# Shaping a minibinder for a Dinghuibacter lipocalin-like protein

The binder covers a face of β-strands and adjoining loops on a lipocalin-like protein from Dinghuibacter, where aromatic and aliphatic side chains lie among acidic and other polar ones. All structures and changes in binding described here are computed, not measured.

Target sequence: MNKLINKPLVAILASGILLSTIPTGCKKSSNNGSGSAVSASFSSGSFSSQQSQAFYSKSQAAFVIGGYTIVNGDTSVIELDLTSNVTLNTPVTFANGQSVYYYDSKGTFYFSGDVTSGHGSVTITSWDTTHTKLTGTFTGVLPSTTNASDSLVINNGQFNVTYIAEP

Starting binder, with 80 residues and three helices: MPSAFAAFFGFLFAYPAAFYYIEKKRKAQKEYEQKLRELKENAKNLSEEEYKKKKKEISQDYRKTIQEIFEEMYKEAAQQ

Structure prediction before any mutation:
């Protein structure tokens, strides 16, 4: 019984460990993979993903992009929820269907959707449907839900991801 | 560190769930935008203080809804 309950966790951990070791042990001659897939400069720090995942749904006209990093035992996450109905190299504001979230294991939560106290944009700069790659930039001010006088300022956000298309 | 694993699992096992949750987030955003439009249309009937208070309440409800969606997503992912 305990073995059956733990099998999904073991498979998840094994997949995560294998993915972590394979990228660090191989030179990617076919990729531009010298940087993190999701990164950002904040006014008071930075973010560089250690792992990422991205999905595309044609039926929902959407990308979901996430990256996480672990620093001193604390996990932090950037997530982008993007409409795919965009013109490349054209900024789309948070009020027009592009969303950015930052959260961590300490209960910190910032998000772009509250346009009464936040603002910003996402720009998709390239979309390669043959190699399932998406690149772009984001910037903005993301208000906090846990501290009324706090915001996250993102100066130089970028993503360069390989996505998994909806089957 | 359960919260670290929950965030990690949320990304790895959220593929069909990610699109389910993007629809929930989109619905919450549409409701938020509708409430803001209705408030703006009713602004003539409100004092400046009443308008600001209602606008803040709409924003706080939206933030709570978004946070609840994320908590549900990561709780579900942690149970995989």
């Amino acid at each position: 019984m305990n073995k059956l309950i733990n099998k999904p966790l073991v498979a998840i951990l094994a997949s995560g460990i294998l993915l972590s070791t394979i990228p660090t042990g191989c030179k990617k001659s076919s990729n531009n993979g010298s940087g993190s897939a999701v990164s950002a400069s904040f006014s008071s720090g930075s973010f560089s993903s250690q792992q990422s995942q991205a999905f595309y749904s044609k039926s929902q006209a959407a990308f979901v992009i996430g990256g996480y990093t672990i620093v001193n035992g604390d996990t932090s996450v950037i997530e982008l929820d993007l409409t795919s109905n965009v013109t490349l190299n054209t900024p789309v504001t948070f009020a027009n269907g592009q969303s950015v979230y930052y959260y961590d294991s300490k209960g910190t939560f910032y998000f772009s959707g509250d346009v009464t106290s936040g603002h910003g944009s996402v720009t998709i700069t390239s979309w390669d449907t043959t190699h399932t790659k998406l690149t772009g930039t984001f910037t903005g001010v993301l208000p906090s839900t846990t501290n009324a006088s706090d915001s996250l300022v993102i100066n130089n956000g970028q993503f360069n991801v390989t996505y998994i298309a909806e089957p | 560190m359960p919260s670290a694993f929950a965030a990690f699992f949320g990304f790895l096992f959220a593929y069909p769930a990610a699109f389910y949750y993007i629809e929930k987030k989109r619905k919450a955003q549409k409701e938020y935008e509708q409430k803001l439009r209705e408030l703006k249309e009713n602004a003539k009937n409100l004092s400046e203080e009443e308008y600001k208070k209602k606008k803040k309440e709409i924003s706080q409800d939206y933030r709570k809804t978004i946070q609840e969606i994320f908590e549900e997503m990561y709780k579900e992912a942690a149970q995989q």

Each mutant is made from the best design so far, called the parent, and compared with it.

## The target's loop around D114

Would R63Y, in helix 3, bind better or worse than the parent? Worse, by prediction. Arginine forms a salt bridge with target D114, hydrogen-bonds to target S117 and the S144 backbone, and rests against target F111, P143 and T145. Tyrosine keeps target F111 and hydrogen-bonds to D114, but the binder shifts, suggesting that the rigid ring fits awkwardly.

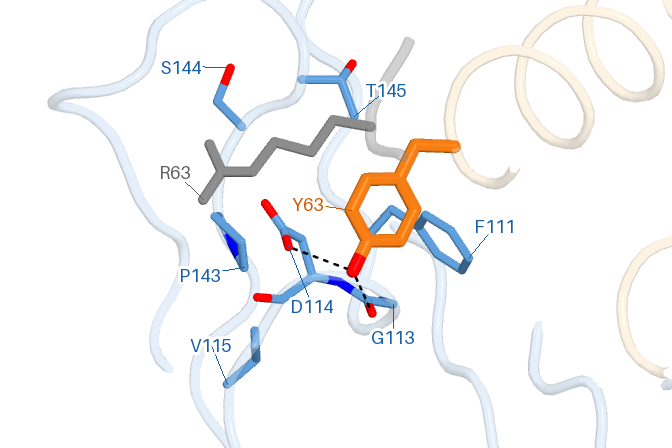
R63Y, with the old side chain gray, the new one orange, and target residues including F111, D114 and T145 blue. Here and below, any dashes link polar atoms that lie close in one sampled model; the text goes by what most predictions agree on, which may be fewer bonds.

Would R63I be a step backward? No, the prediction is more like standing still, and the parent stays. Isoleucine touches target F111 and T145 without any of arginine's polar bonds, so the salt bridge appears dispensable.

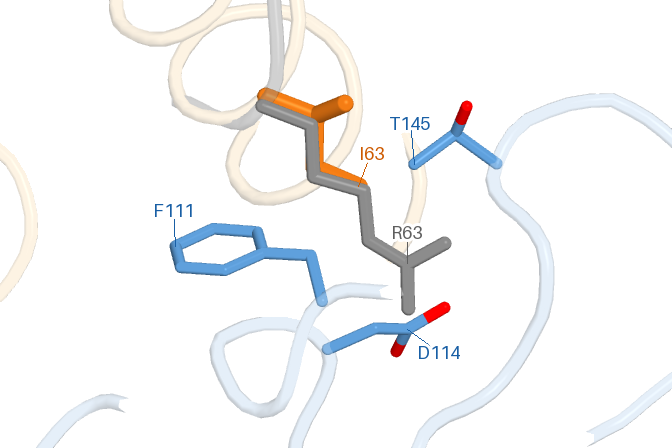
R63I beside target F111, D114 and T145, with the old binder laid onto the new pose.

## Helix 2 and its neighbours

Might Y15M with K25H bind more poorly? Yes, far poorer binding is expected. In the parent, loop residue Y15 lies against target F55, E166 and P167, while K25 in helix 2 forms salt bridges with target E79 and D81. The mutant cannot be placed reliably on the target. Histidine is mostly uncharged, which may matter, but neither change is tested alone.

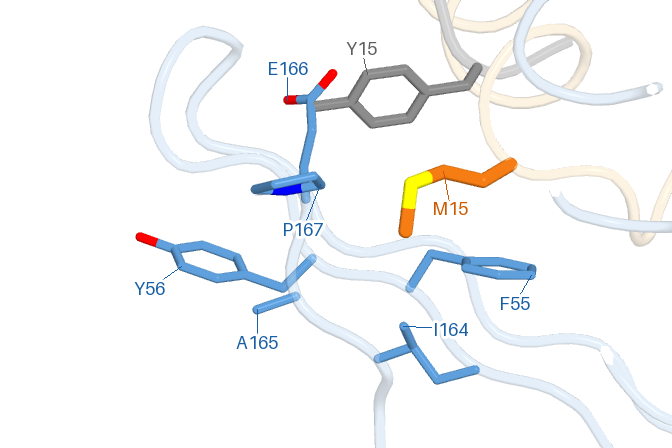
Y15M near target F55, E166 and P167.

Would Y32N, in helix 2, bind better or worse? Neither; predicted binding is about the same, and the change is dropped. Tyrosine hydrogen-bonds to target D114 and the V115 backbone, whereas the shorter asparagine makes no lasting contact. Those bonds seem to add little.

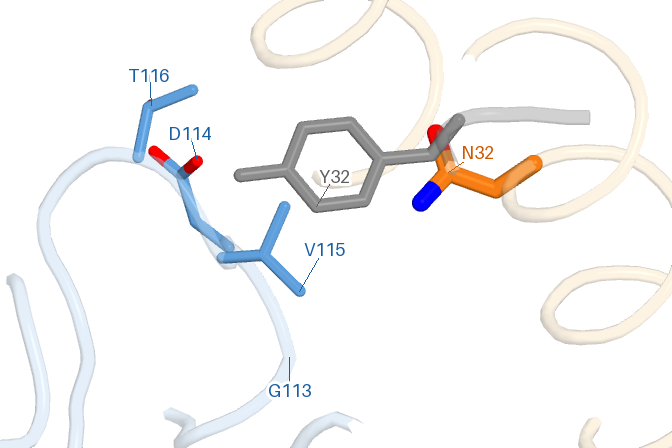
Y32N near target D114, V115 and T116.

Would I22L, also in helix 2, set the binder back? No, it is a predicted step forward, and this mutant becomes the parent. Both side chains sit against target V64 and D81, but the binder resettles, bringing its F11 onto target I12 and its F13 onto target V77 and E79. Leucine branches farther from the backbone, which may let the helix seat more comfortably.

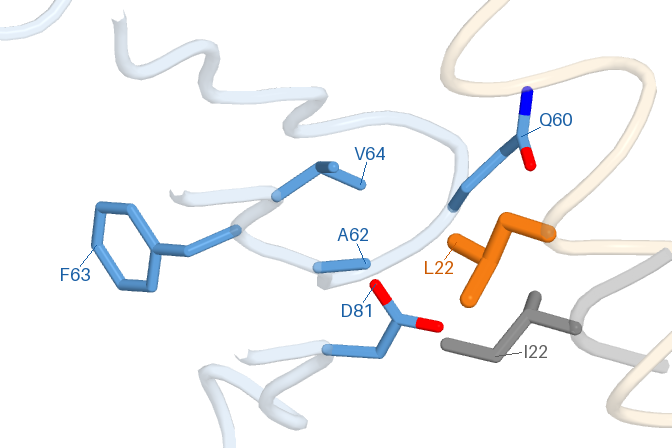
I22L among target Q60, A62, V64 and D81.

Might S59T, in helix 3, weaken binding? No; modelled binding is similar, and serine stays. Serine hydrogen-bonds to target D114 and T116, which threonine only grazes. Again, individual polar bonds to this loop look expendable.

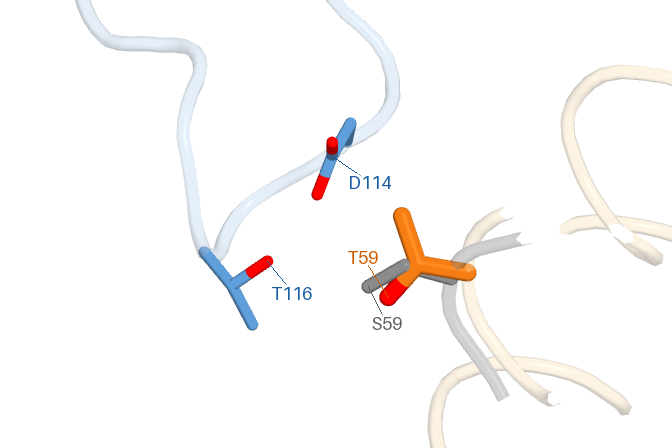
S59T beside target D114 and T116.

## The binder's N-terminal region

Would F5I, in helix 1, bind better or worse? Neither, by prediction, so it is set aside. Phenylalanine leans on target T75, while isoleucine finds no regular partner. Contacts gained elsewhere may offset those lost.

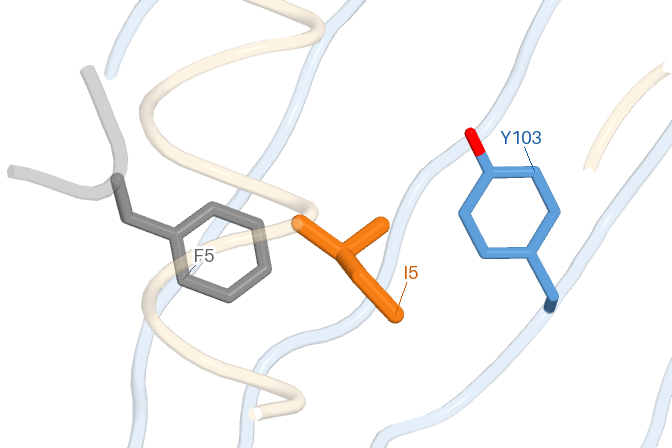
F5I with target Y103, the old binder superimposed on the new pose.

Would P2A be a step backward? No, computed binding hardly moves, and proline stays. Neither residue makes a lasting target contact from this terminal loop.

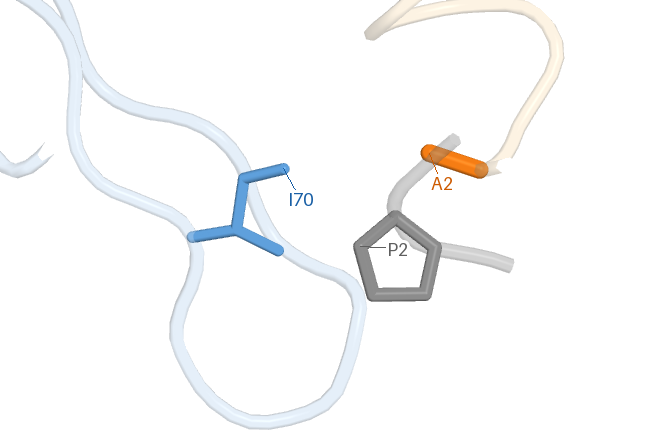
P2A near target I70.

Might F11A, in helix 1, bind more poorly? No; similar binding is expected, and the parent is kept. Removing the ring gives up nonpolar contact with target L9 and I12, but the binder shifts and its A18 meets target F55. The ring does not appear to be an anchor.

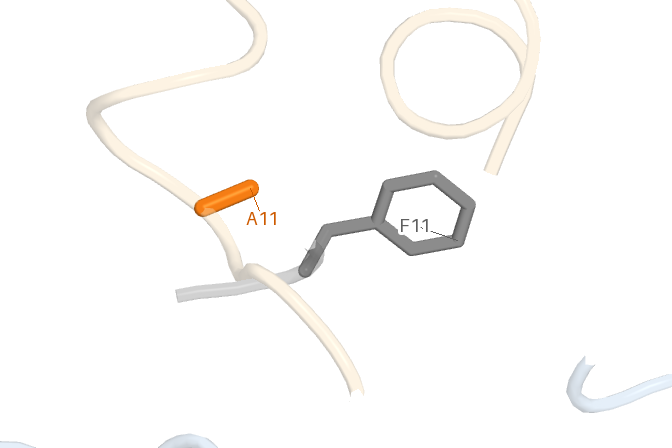
F11A, with the old binder laid onto the new pose and no target residue close enough to draw.

Would A17M, early in helix 2, help or hurt? Neither, in the prediction, and it is not kept. Alanine touches target I12, whereas methionine, despite its reach, settles on no target residue.

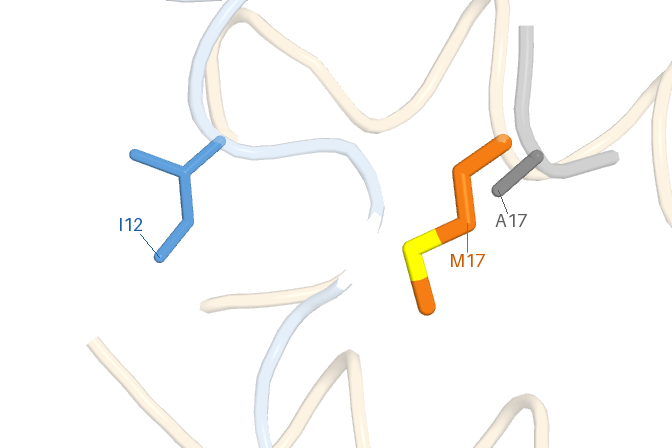
A17M near target I12.

## The acidic and aromatic strands and their edges

Would K25Q be a step backward? Yes, predicted binding worsens greatly. Lysine pairs with target E79 and D81 and lies along target Y101; neutral glutamine only brushes target D81 and F111. Since this change comes alone, it points to a need for positive charge beside the acids.

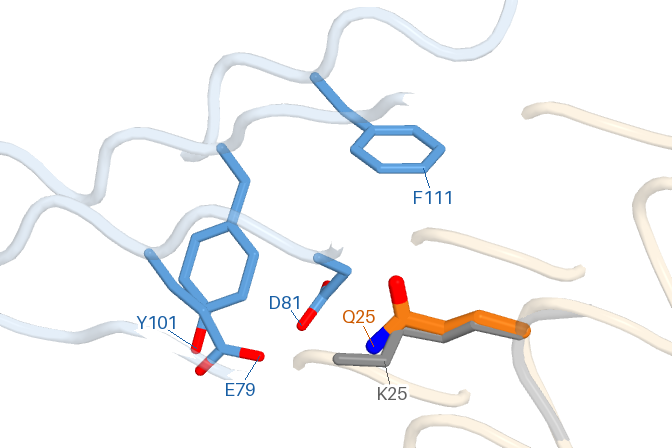
K25Q facing target E79, D81, Y101 and F111.

Might M1L with F70I bind more poorly? Yes, poorer binding is expected. Binder position 1 has no lasting contact either way. In helix 3, F70 nestles against target Y101, Y103 and F109, and isoleucine no longer reaches Y103. A poorer fit to this aromatic patch is the likelier cause, though the changes are not separated.

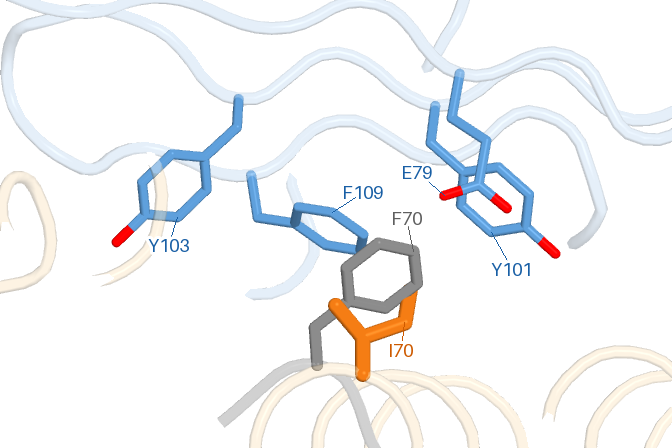
F70I beside target Y101, Y103 and F109.

Would K25Y with E76V bind better or worse? Far worse, by prediction. Tyrosine hydrogen-bonds to target D81 and touches target S99 and F111, but lysine's salt bridges are gone. Position 76, in helix 3, contacts target L9 before and after. E76V may contribute, but the result echoes K25Q and suggests that hydrogen bonding cannot replace the charge.

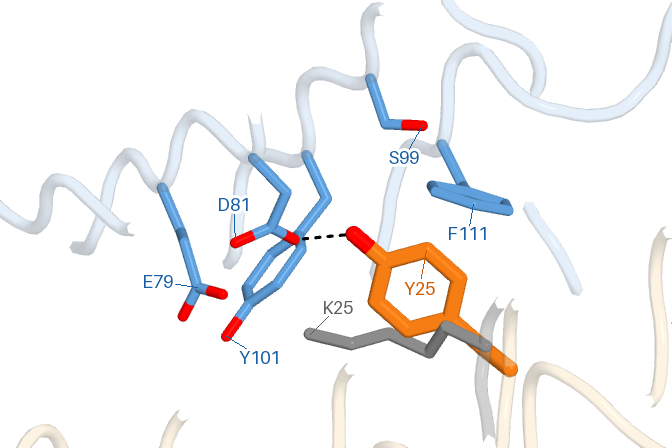
K25Y among target E79, D81, S99 and F111.

Would K25R with R26T set the binder back? Yes, modelled binding worsens. Arginine preserves the salt bridges to target E79 and D81, while threonine loses the hydrogen bond from binder R26 to the target Q60 backbone. Retained charge may explain why the drop is smaller than with K25Q, but either change could cause it.

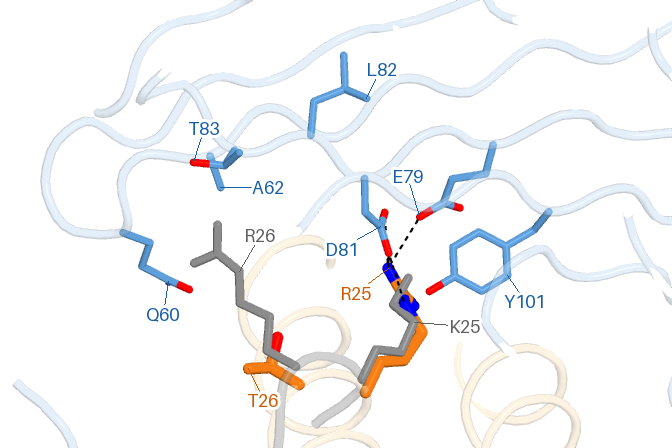
K25R and R26T near target Q60, E79, D81 and Y101.

Might F5L with Y74M weaken binding? No; it is predicted to be similar, and neither is kept. Binder position 5 trades target T75 for target I70, and methionine in helix 3 loses the tyrosine's contact with target Y103. Neither ring seems essential in this parent.

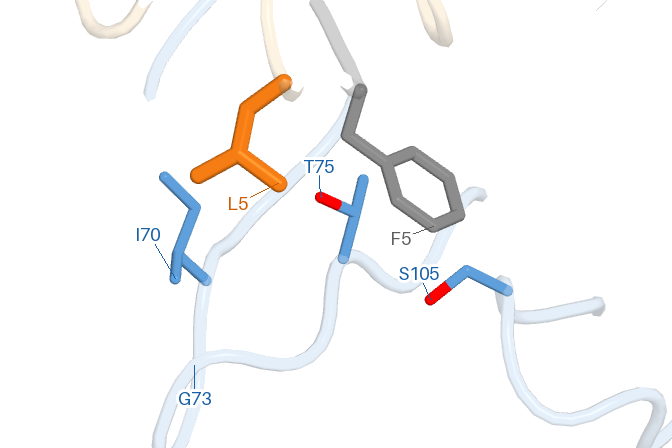
F5L near target I70 and T75.

## From the target's Q60 loop across the sheet

Would F19E with K75E bind better or worse? Far better, by prediction, and both changes pass into the new parent. In helix 2, F19 lies against target F55, Y56, S57, Q60, A62 and V64. Glutamate still touches target F55 and Q60, and hydrogen-bonds to target S57, S59 and Q60. These polar partners may suit a carboxylate well enough to outweigh the like charge of nearby target E166. In helix 3, K75 has no lasting contact and E75 only grazes target I12. The contacts point toward F19E, but no mutant isolates it.

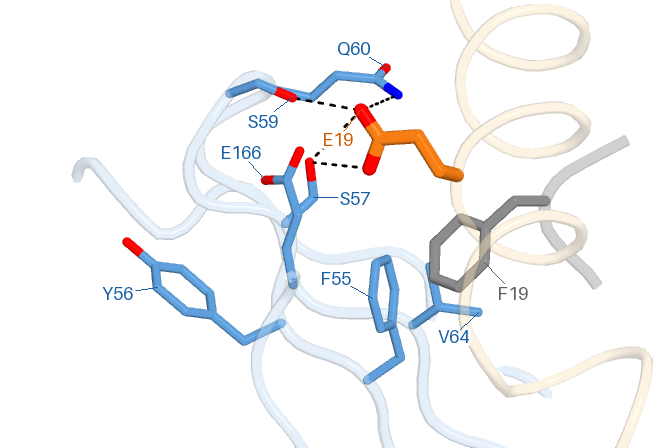
F19E among target F55, S57, S59, Q60 and E166.

Would L22V be a step backward? Yes, computed binding worsens. Valine keeps target Q60 and V64 but falls short of target D81, and binder E19 loses some of its contact with target Q60. Valine, like the original isoleucine, branches next to the backbone, a shape that seems less suitable here than leucine's.

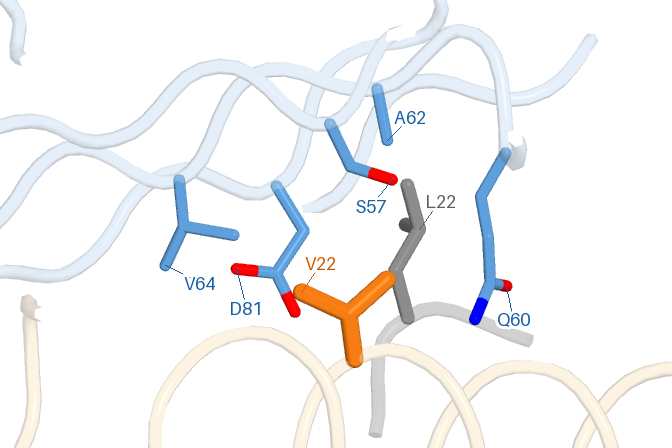
L22V beside target Q60, V64 and D81.

Might F8L with I66R bind more poorly? Yes, poorer binding is expected. In helix 1, leucine loses the phenylalanine's contact with target I12. In helix 3, arginine gains a salt bridge to target D81 and keeps target F111, but gives up isoleucine's contact with target Y101 and F109. The new ion pair may not repay the lost nonpolar packing, though each change's share is unknown.

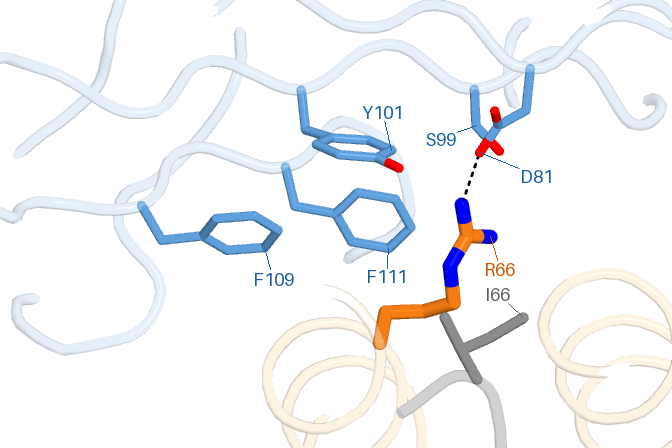
I66R among target D81, Y101, F109 and F111.

## The whole interface

The best design carries F19E, I22L and K75E. It is predicted to bind far better than the start, with a confidently modelled interface.

Final sequence: MPSAFAAFFGFLFAYPAAEYYLEKKRKAQKEYEQKLRELKENAKNLSEEEYKKKKKEISQDYRKTIQEIFEEMYEEAAQQ

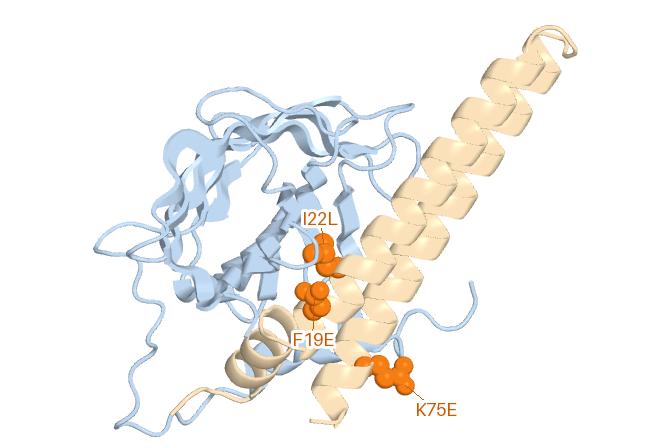
The final complex, with the target pale blue, the binder pale orange, and the side chains of F19E, I22L and K75E as orange spheres.

What does this target want from a binder? Along helix 2, the predictions favor a positive charge at 25, best supported as lysine, against target E79 and D81, and leucine at 22 over target V64. They also favor glutamate at 19, tested only alongside E75, to hydrogen-bond with target S57, S59 and Q60. With less certainty, because the evidence comes from paired changes, they favor keeping binder R26 by the target Q60 backbone, and the binder's nonpolar I66 and aromatic F70 on the patch around target Y101 and F109.

The predictions tolerate most changes tried near the binder's N-terminus, and the loss of individual polar bonds to the target's D114 loop. They argue against tyrosine at binder position 63, a β-branched side chain at 22 and, above all, a neutral residue at 25.